The target was the mono-oxygenase ydhR from Pseudomonadota.

Target sequence: MITAIVNFKLPADIDAQKAAELFKGSAPKYRGMKGLVRKYYLFDAEKRIGGGVYLWKSKADAEAVYTPQWQAYIAERYGAPPEIRYFETSVVVDNETDTILADAA

Starting nanobody (VHH) sequence: EVQLVESGGGLVQPGGSLRLSCAASGGTSDTYTTGWFRQAPGKEREFVAAIDRKKGSTAYADSVKGRFTISADNSKNTAYLQMNSLKPEDTAVYYCAKVRWYYDIDWGQGTLVTVSS

All structures and effects on binding below are a prediction model's presumably reasonable estimates, not measurements.

## Variant 1: D104E

Under D104E, predicted affinity moved sharply downward. In the starting design, which remained the reference, CDR3 residue D104 hydrogen-bonded to target Y73 and Y78 and formed a salt bridge with R77. The variant could not be placed reliably. Glutamate kept the charge but added a methylene, suggesting that reach mattered here.

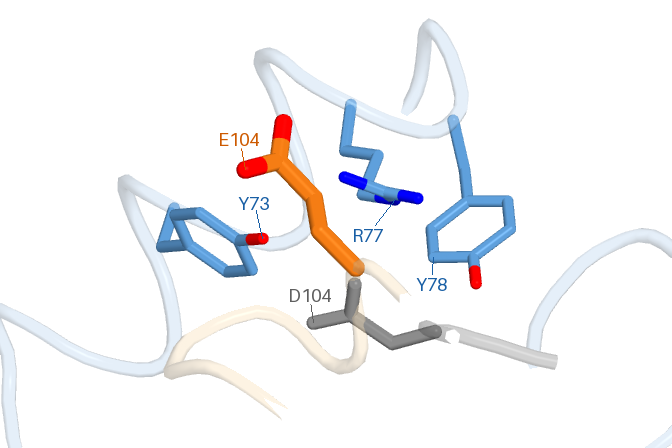
D104E is overlaid on the earlier pose, with the old side chain gray, the new one orange and target Y73, R77 and Y78 blue. Only one of the repeated predictions is pictured each time, with dashes for its possible hydrogen bonds; some don't hold up in repeat predictions, and the text doesn't count them.

## Variant 2: T31D

In essence, T31D pushed predicted binding upward. Threonine at this CDR1 position had no stable partner, whereas aspartate formed a salt bridge with target K29, against which binder K55 now also packed. Charge pairing plausibly explained the gain, and the variant became the reference.

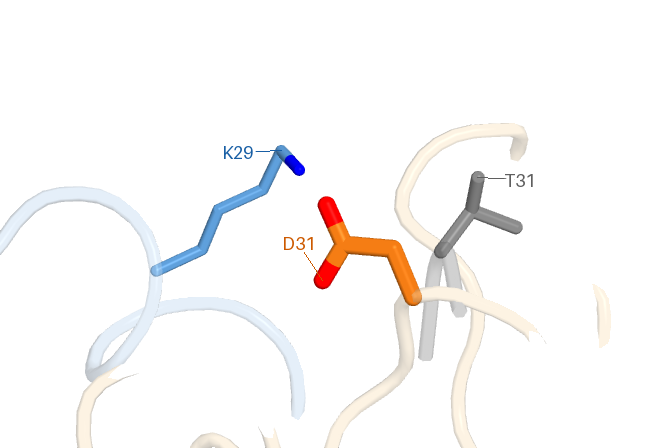
T31D is shown beside target K29, with the old binder overlaid on the new pose.

## Variant 3: S29D/D30E/Y103D

Consider S29D/D30E/Y103D. It helped predicted binding and became the reference. Neither CDR1 position, 29 or 30, engaged the target consistently before or after. In CDR3, Y103 had rested against target Y78 in the previous reference. D103 hydrogen-bonded to that tyrosine, touched target I14, and held R77 through a salt bridge and a backbone hydrogen bond. Y103D was thus the likeliest contributor, although it was not tested alone.

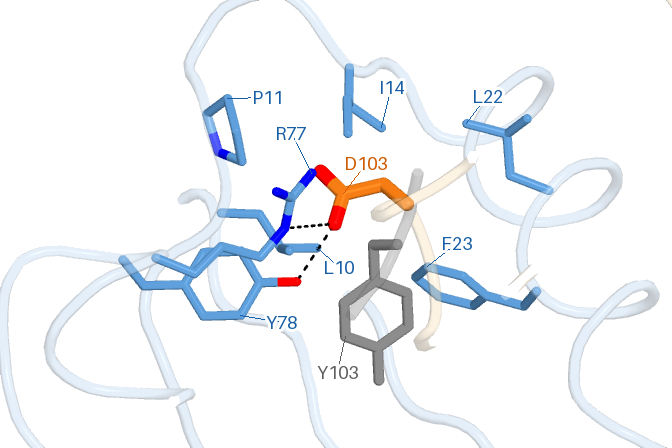
Y103D is shown among target residues including I14, R77 and Y78.

## Variant 4: T33V/Y102P

With T33V/Y102P, modelled affinity fell steeply, and no dependable pose emerged. CDR1 residue T33 had hydrogen-bonded to the backbone of target G25. CDR3 residue Y102 had packed against target F8, F23 and Y41 and hydrogen-bonded to K39 and G51. Valine lacked the hydroxyl, and proline replaced an aromatic ring with a backbone constraint, so either could have been responsible.

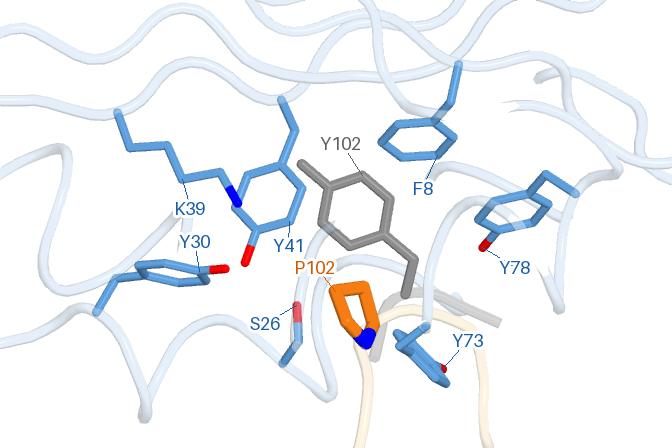
Y102P is overlaid on the earlier pose near target F8, K39 and Y41.

## Variant 5: Y102F/D103P

Overall, Y102F/D103P pushed computed binding far downward. F102 shifted to a hydrophobic patch formed by target L10, I14, A19, L22 and F23. P103 also found nonpolar partners, including target F8 and P11, but gave up the polar bonds to R77 and Y78. That loss, or a stiffer loop, may have outweighed the new packing.

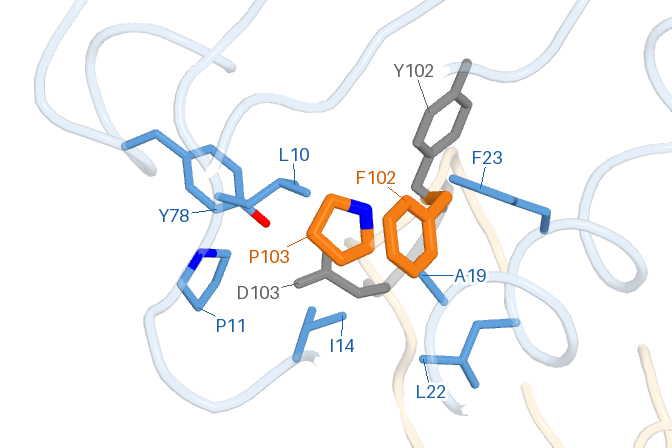
Y102F/D103P is shown with target L10, P11, I14, F23 and Y78.

## Variant 6: S57V/T58R/W101V

Next came S57V/T58R/W101V. It badly hurt predicted binding and left the pose uncertain. In CDR2, S57 and T58 had hydrogen-bonded to target P28 and R31, respectively. CDR3 residue W101 had nestled among target F8, W70, Y73, I74 and Y78. Valine was probably too small for this largely aromatic pocket, but the CDR2 edits may have shared the blame.

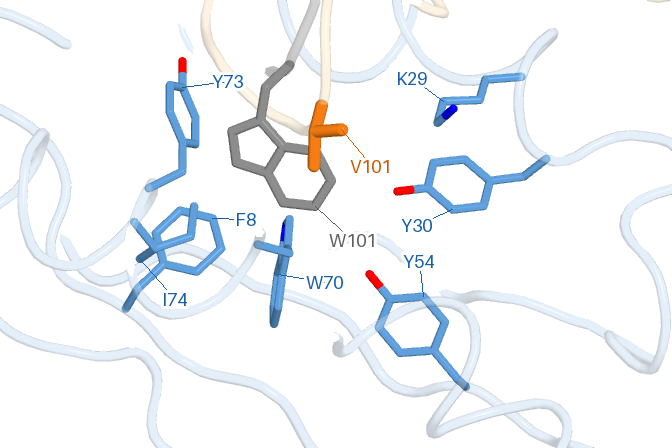
W101V is shown with target F8, W70, Y73 and I74.

## Variant 7: I51T/Y102T/D104N

Under I51T/Y102T/D104N, expected affinity dropped sharply. CDR2 position 51 only grazed target P28 with either side chain. T102 left the tyrosine's site to hydrogen-bond with target Y73, while neutral N104 lost target Y73 and R77 and merely brushed L22. Framework contacts shifted too, but the CDR3 losses seemed the likelier cause.

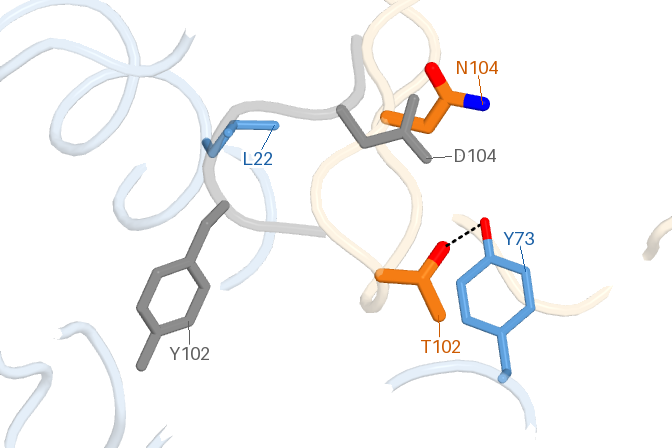
Y102T/D104N is shown near target L22 and Y73, with the old binder overlaid on the new pose.

## Variant 8: Y102G

Put simply, Y102G drove predicted binding far downward. Glycine made a backbone hydrogen bond to target Y78 but replaced none of the ring's packing. Its neighbours W101 and D103 also lost contact with target I74 and I14, respectively. This single edit suggested that the side chain at 102 both filled space and supported the surrounding loop.

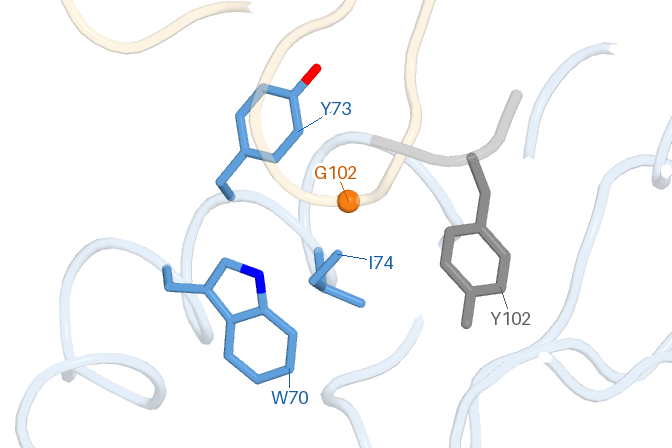
Y102G is shown near target W70, Y73 and I74, with the old binder overlaid on the new pose.

## Variant 9: Y102F/D103K/I105V

Take Y102F/D103K/I105V. It greatly weakened modelled binding and yielded no trustworthy pose. The edits removed the hydroxyl at binder position 102, shortened the CDR3 side chain at 105 that lay against target L22, and reversed the charge at 103. Lysine would be expected to repel target R77, which aspartate had attracted.

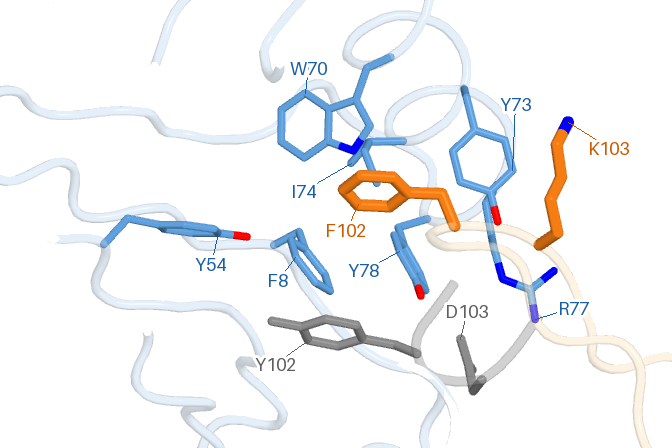
Y102F/D103K is overlaid on the earlier pose near target F8, R77 and Y78.

## Variant 10: S57D/D104N

With S57D/D104N, computed affinity moved steeply downward, and the binder's placement was unresolved. Binder S57 had hydrogen-bonded to the backbone of target P28, a donor role that aspartate could not readily fill. N104 lacked the charge for a salt bridge with target R77. Either change could have accounted for the result.

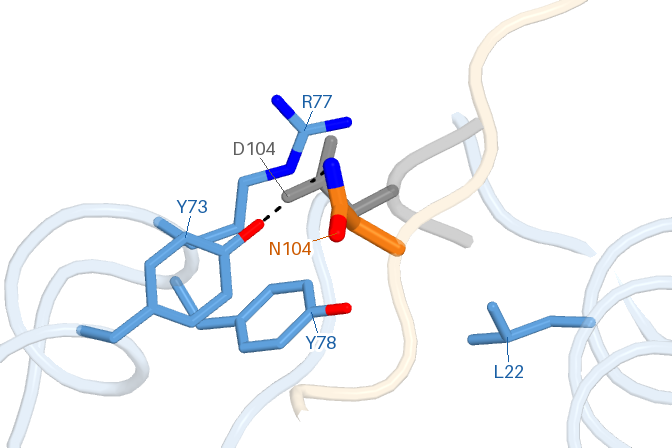
D104N is shown with target L22, Y73, R77 and Y78.

## Variant 11: D31Y/W101K

In short, D31Y/W101K pushed predicted binding far downward, leaving no credible pose. Y31 could not keep the salt bridge to target K29, and K101 offered a flexible, charged chain to the pocket around target W70 and Y73. Burying an unpaired charge is usually costly, although the effects of the edits were not separated.

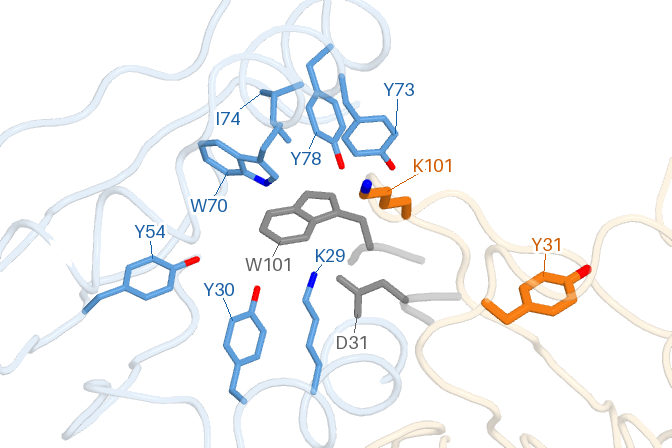
D31Y/W101K is overlaid on the earlier pose near target K29, W70, Y73 and Y78.

## Variant 12: T33V/A50E/D52Y

Now consider T33V/A50E/D52Y. It severely hurt expected binding, and the complex could not be modelled with confidence. Binder T33 and CDR2 residues A50 and D52 had lain against the target helix bearing G25, P28 and K29. That close fit presumably left little room for a charged glutamate or bulky tyrosine, and valine again removed a hydrogen-bonding hydroxyl.

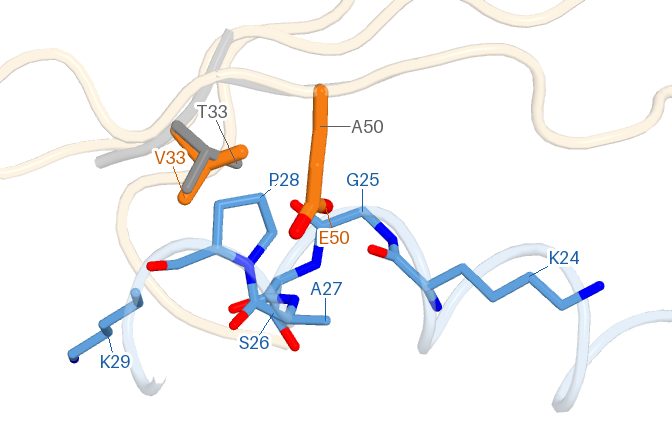
T33V/A50E is overlaid on the earlier pose along target K24 through K29.

## Variant 13: K55Y/I105Y

Under K55Y/I105Y, predicted affinity hardly moved, and the reference was retained. In CDR2, Y55 lost the lysine's hydrogen bond to the backbone of target K29. Y105 kept the packing against target L22 and added a hydrogen bond to its backbone. Gains and losses may have balanced, although binder D31 also lost its salt bridge and T33 its hydrogen bond.

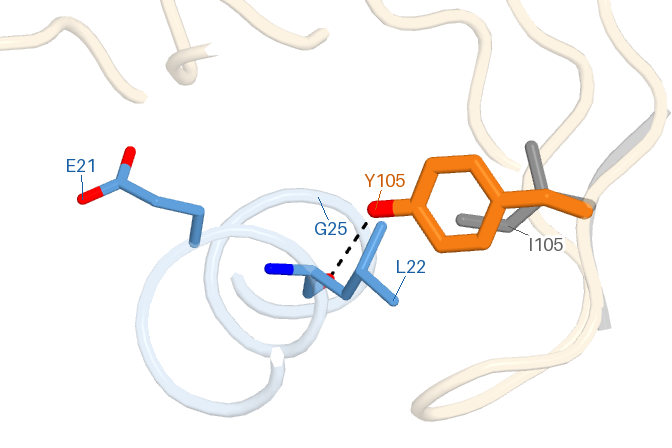
I105Y is shown with target E21, L22 and G25.

## Variant 14: V99I

Essentially, V99I pushed modelled binding neither way, and it was not kept. This CDR3 valine had touched target G25 and S26, whereas isoleucine touched only G25. Binder Y102 picked up the S26 contact and W101 gained a hydrogen bond to target Y78, while binder D31 and T33 again lost their polar bonds. The interface appeared to absorb the extra carbon by rearranging.

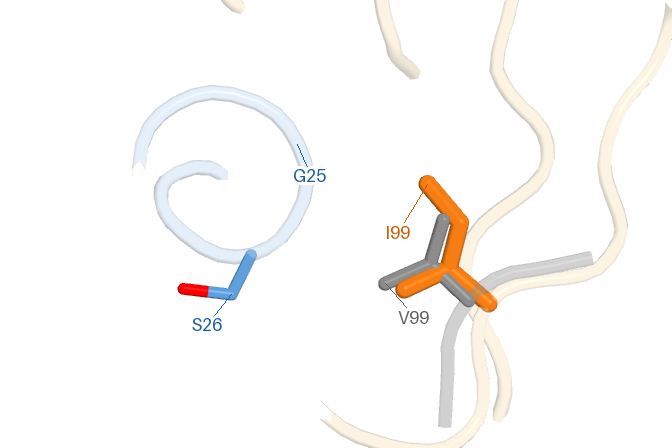
V99I is shown with target G25 and S26.

## Variant 15: A50V/S57N

The next case was A50V/S57N. It hurt predicted binding greatly. Yet V50 still packed against target G25 and P28, and N57 hydrogen-bonded to the target backbone at both P28 and R31, so local contacts did not explain the loss. Added bulk may have displaced the framework, since binder F47 lost its backbone hydrogen bond to target E21 and its contact with G25.

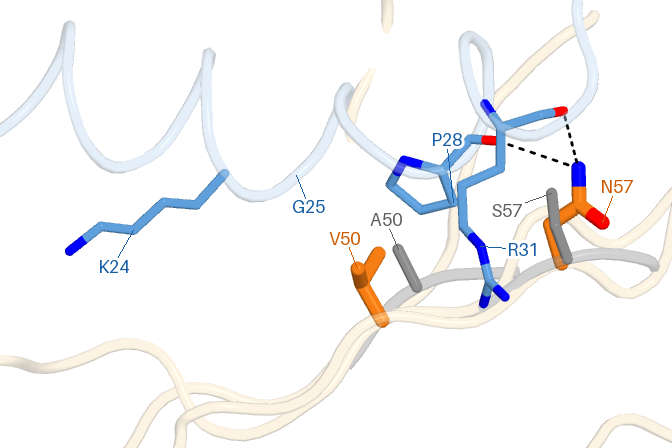
A50V/S57N is shown with target K24, G25, P28 and R31.

## Variant 16: Y102I

With Y102I, computed affinity moved downward. Isoleucine retained contact with target F8 and F23 but lost K39, Y41 and G51, and binder V99 came away from the target helix. The penalty was smaller than with glycine, suggesting that aliphatic bulk partly substituted for the ring.

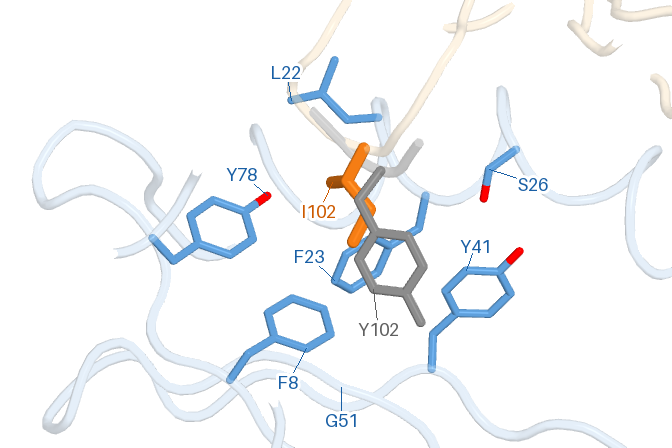
Y102I is shown with target F8, F23, Y41 and G51.

## Variant 17: Y102H/D103I/D104L

Together, Y102H/D103I/D104L pushed expected binding far downward. H102 retained target K39 and Y41 but lost the hydrophobic F8 and F23. I103 and L104 still reached the target, but neither could form a salt bridge with its R77. Nonpolar contacts apparently did not make up for the missing charges and the smaller, more polar ring.

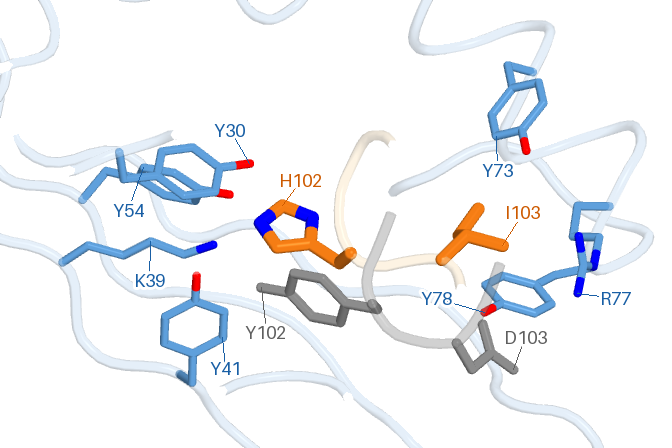
Y102H/D103I is shown with target K39, Y41, Y73, R77 and Y78.

## Variant 18: Y102F/I105V

Consider Y102F/I105V. It helped predicted binding and became the reference. F102 gave up the tyrosine's hydrogen bonds and settled among target F8, L10, I14, A19, L22, F23 and Y78, while V105 only skimmed L22. The match between a nonpolar ring and this hydrophobic pocket probably supplied the gain, though neither edit was tested alone. Variant 9 differed from this one only by D103K, which tied its large predicted loss to that edit.

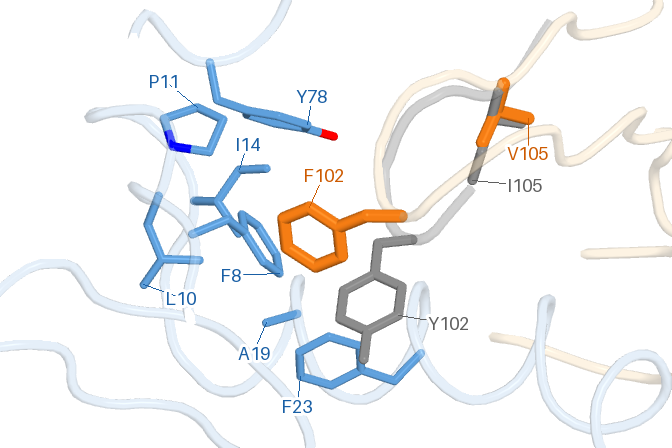
Y102F/I105V is shown with target F8, L10, I14, A19, F23 and Y78.

## The resulting design

Variant 18 was the best overall, carrying S29D/D30E/T31D/Y102F/Y103D/I105V relative to the start. Its predicted binding was far better than the starting design's, and its interface was modelled with confidence.

Final sequence: EVQLVESGGGLVQPGGSLRLSCAASGGTDEDYTTGWFRQAPGKEREFVAAIDRKKGSTAYADSVKGRFTISADNSKNTAYLQMNSLKPEDTAVYYCAKVRWFDDVDWGQGTLVTVSS

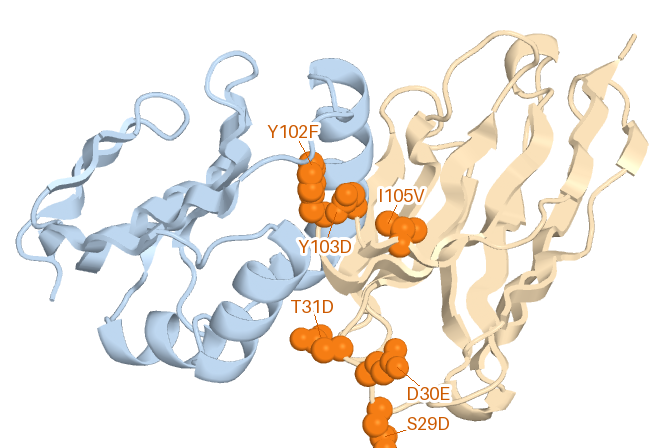
The whole final complex is shown with the target pale blue, the binder pale orange and the side chains that differ from the start as orange spheres.

## What the target wanted

The predictions favored a CDR3 with aromatic residues followed by acidic ones. Binder W101 lay against target W70, Y73, I74 and Y78, and F102 filled the hydrophobic pocket around target F8, L10 and F23. Tyrosine also served at 102, with partly different partners. The short, negatively charged D103 and D104 paired with target R77 and hydrogen-bonded to the nearby tyrosines.

Along the target helix bearing G25 and P28, the predictions favored keeping the compact binder residues T33, A50, D52 and S57, supported by framework F47. Aspartate at binder position 31 helped when introduced, although its salt bridge was not among the final contacts. Binder positions 55, 99 and 105 tolerated the changes tried.

The clearest edits to avoid were glycine or isoleucine at 102, lysine at 103 and the longer glutamate at 104. With less certainty, because the edits came in combination, the predictions also disfavored replacing W101, neutralizing either CDR3 aspartate, putting proline at 102 or 103, and adding bulk or charge at 50 and 57.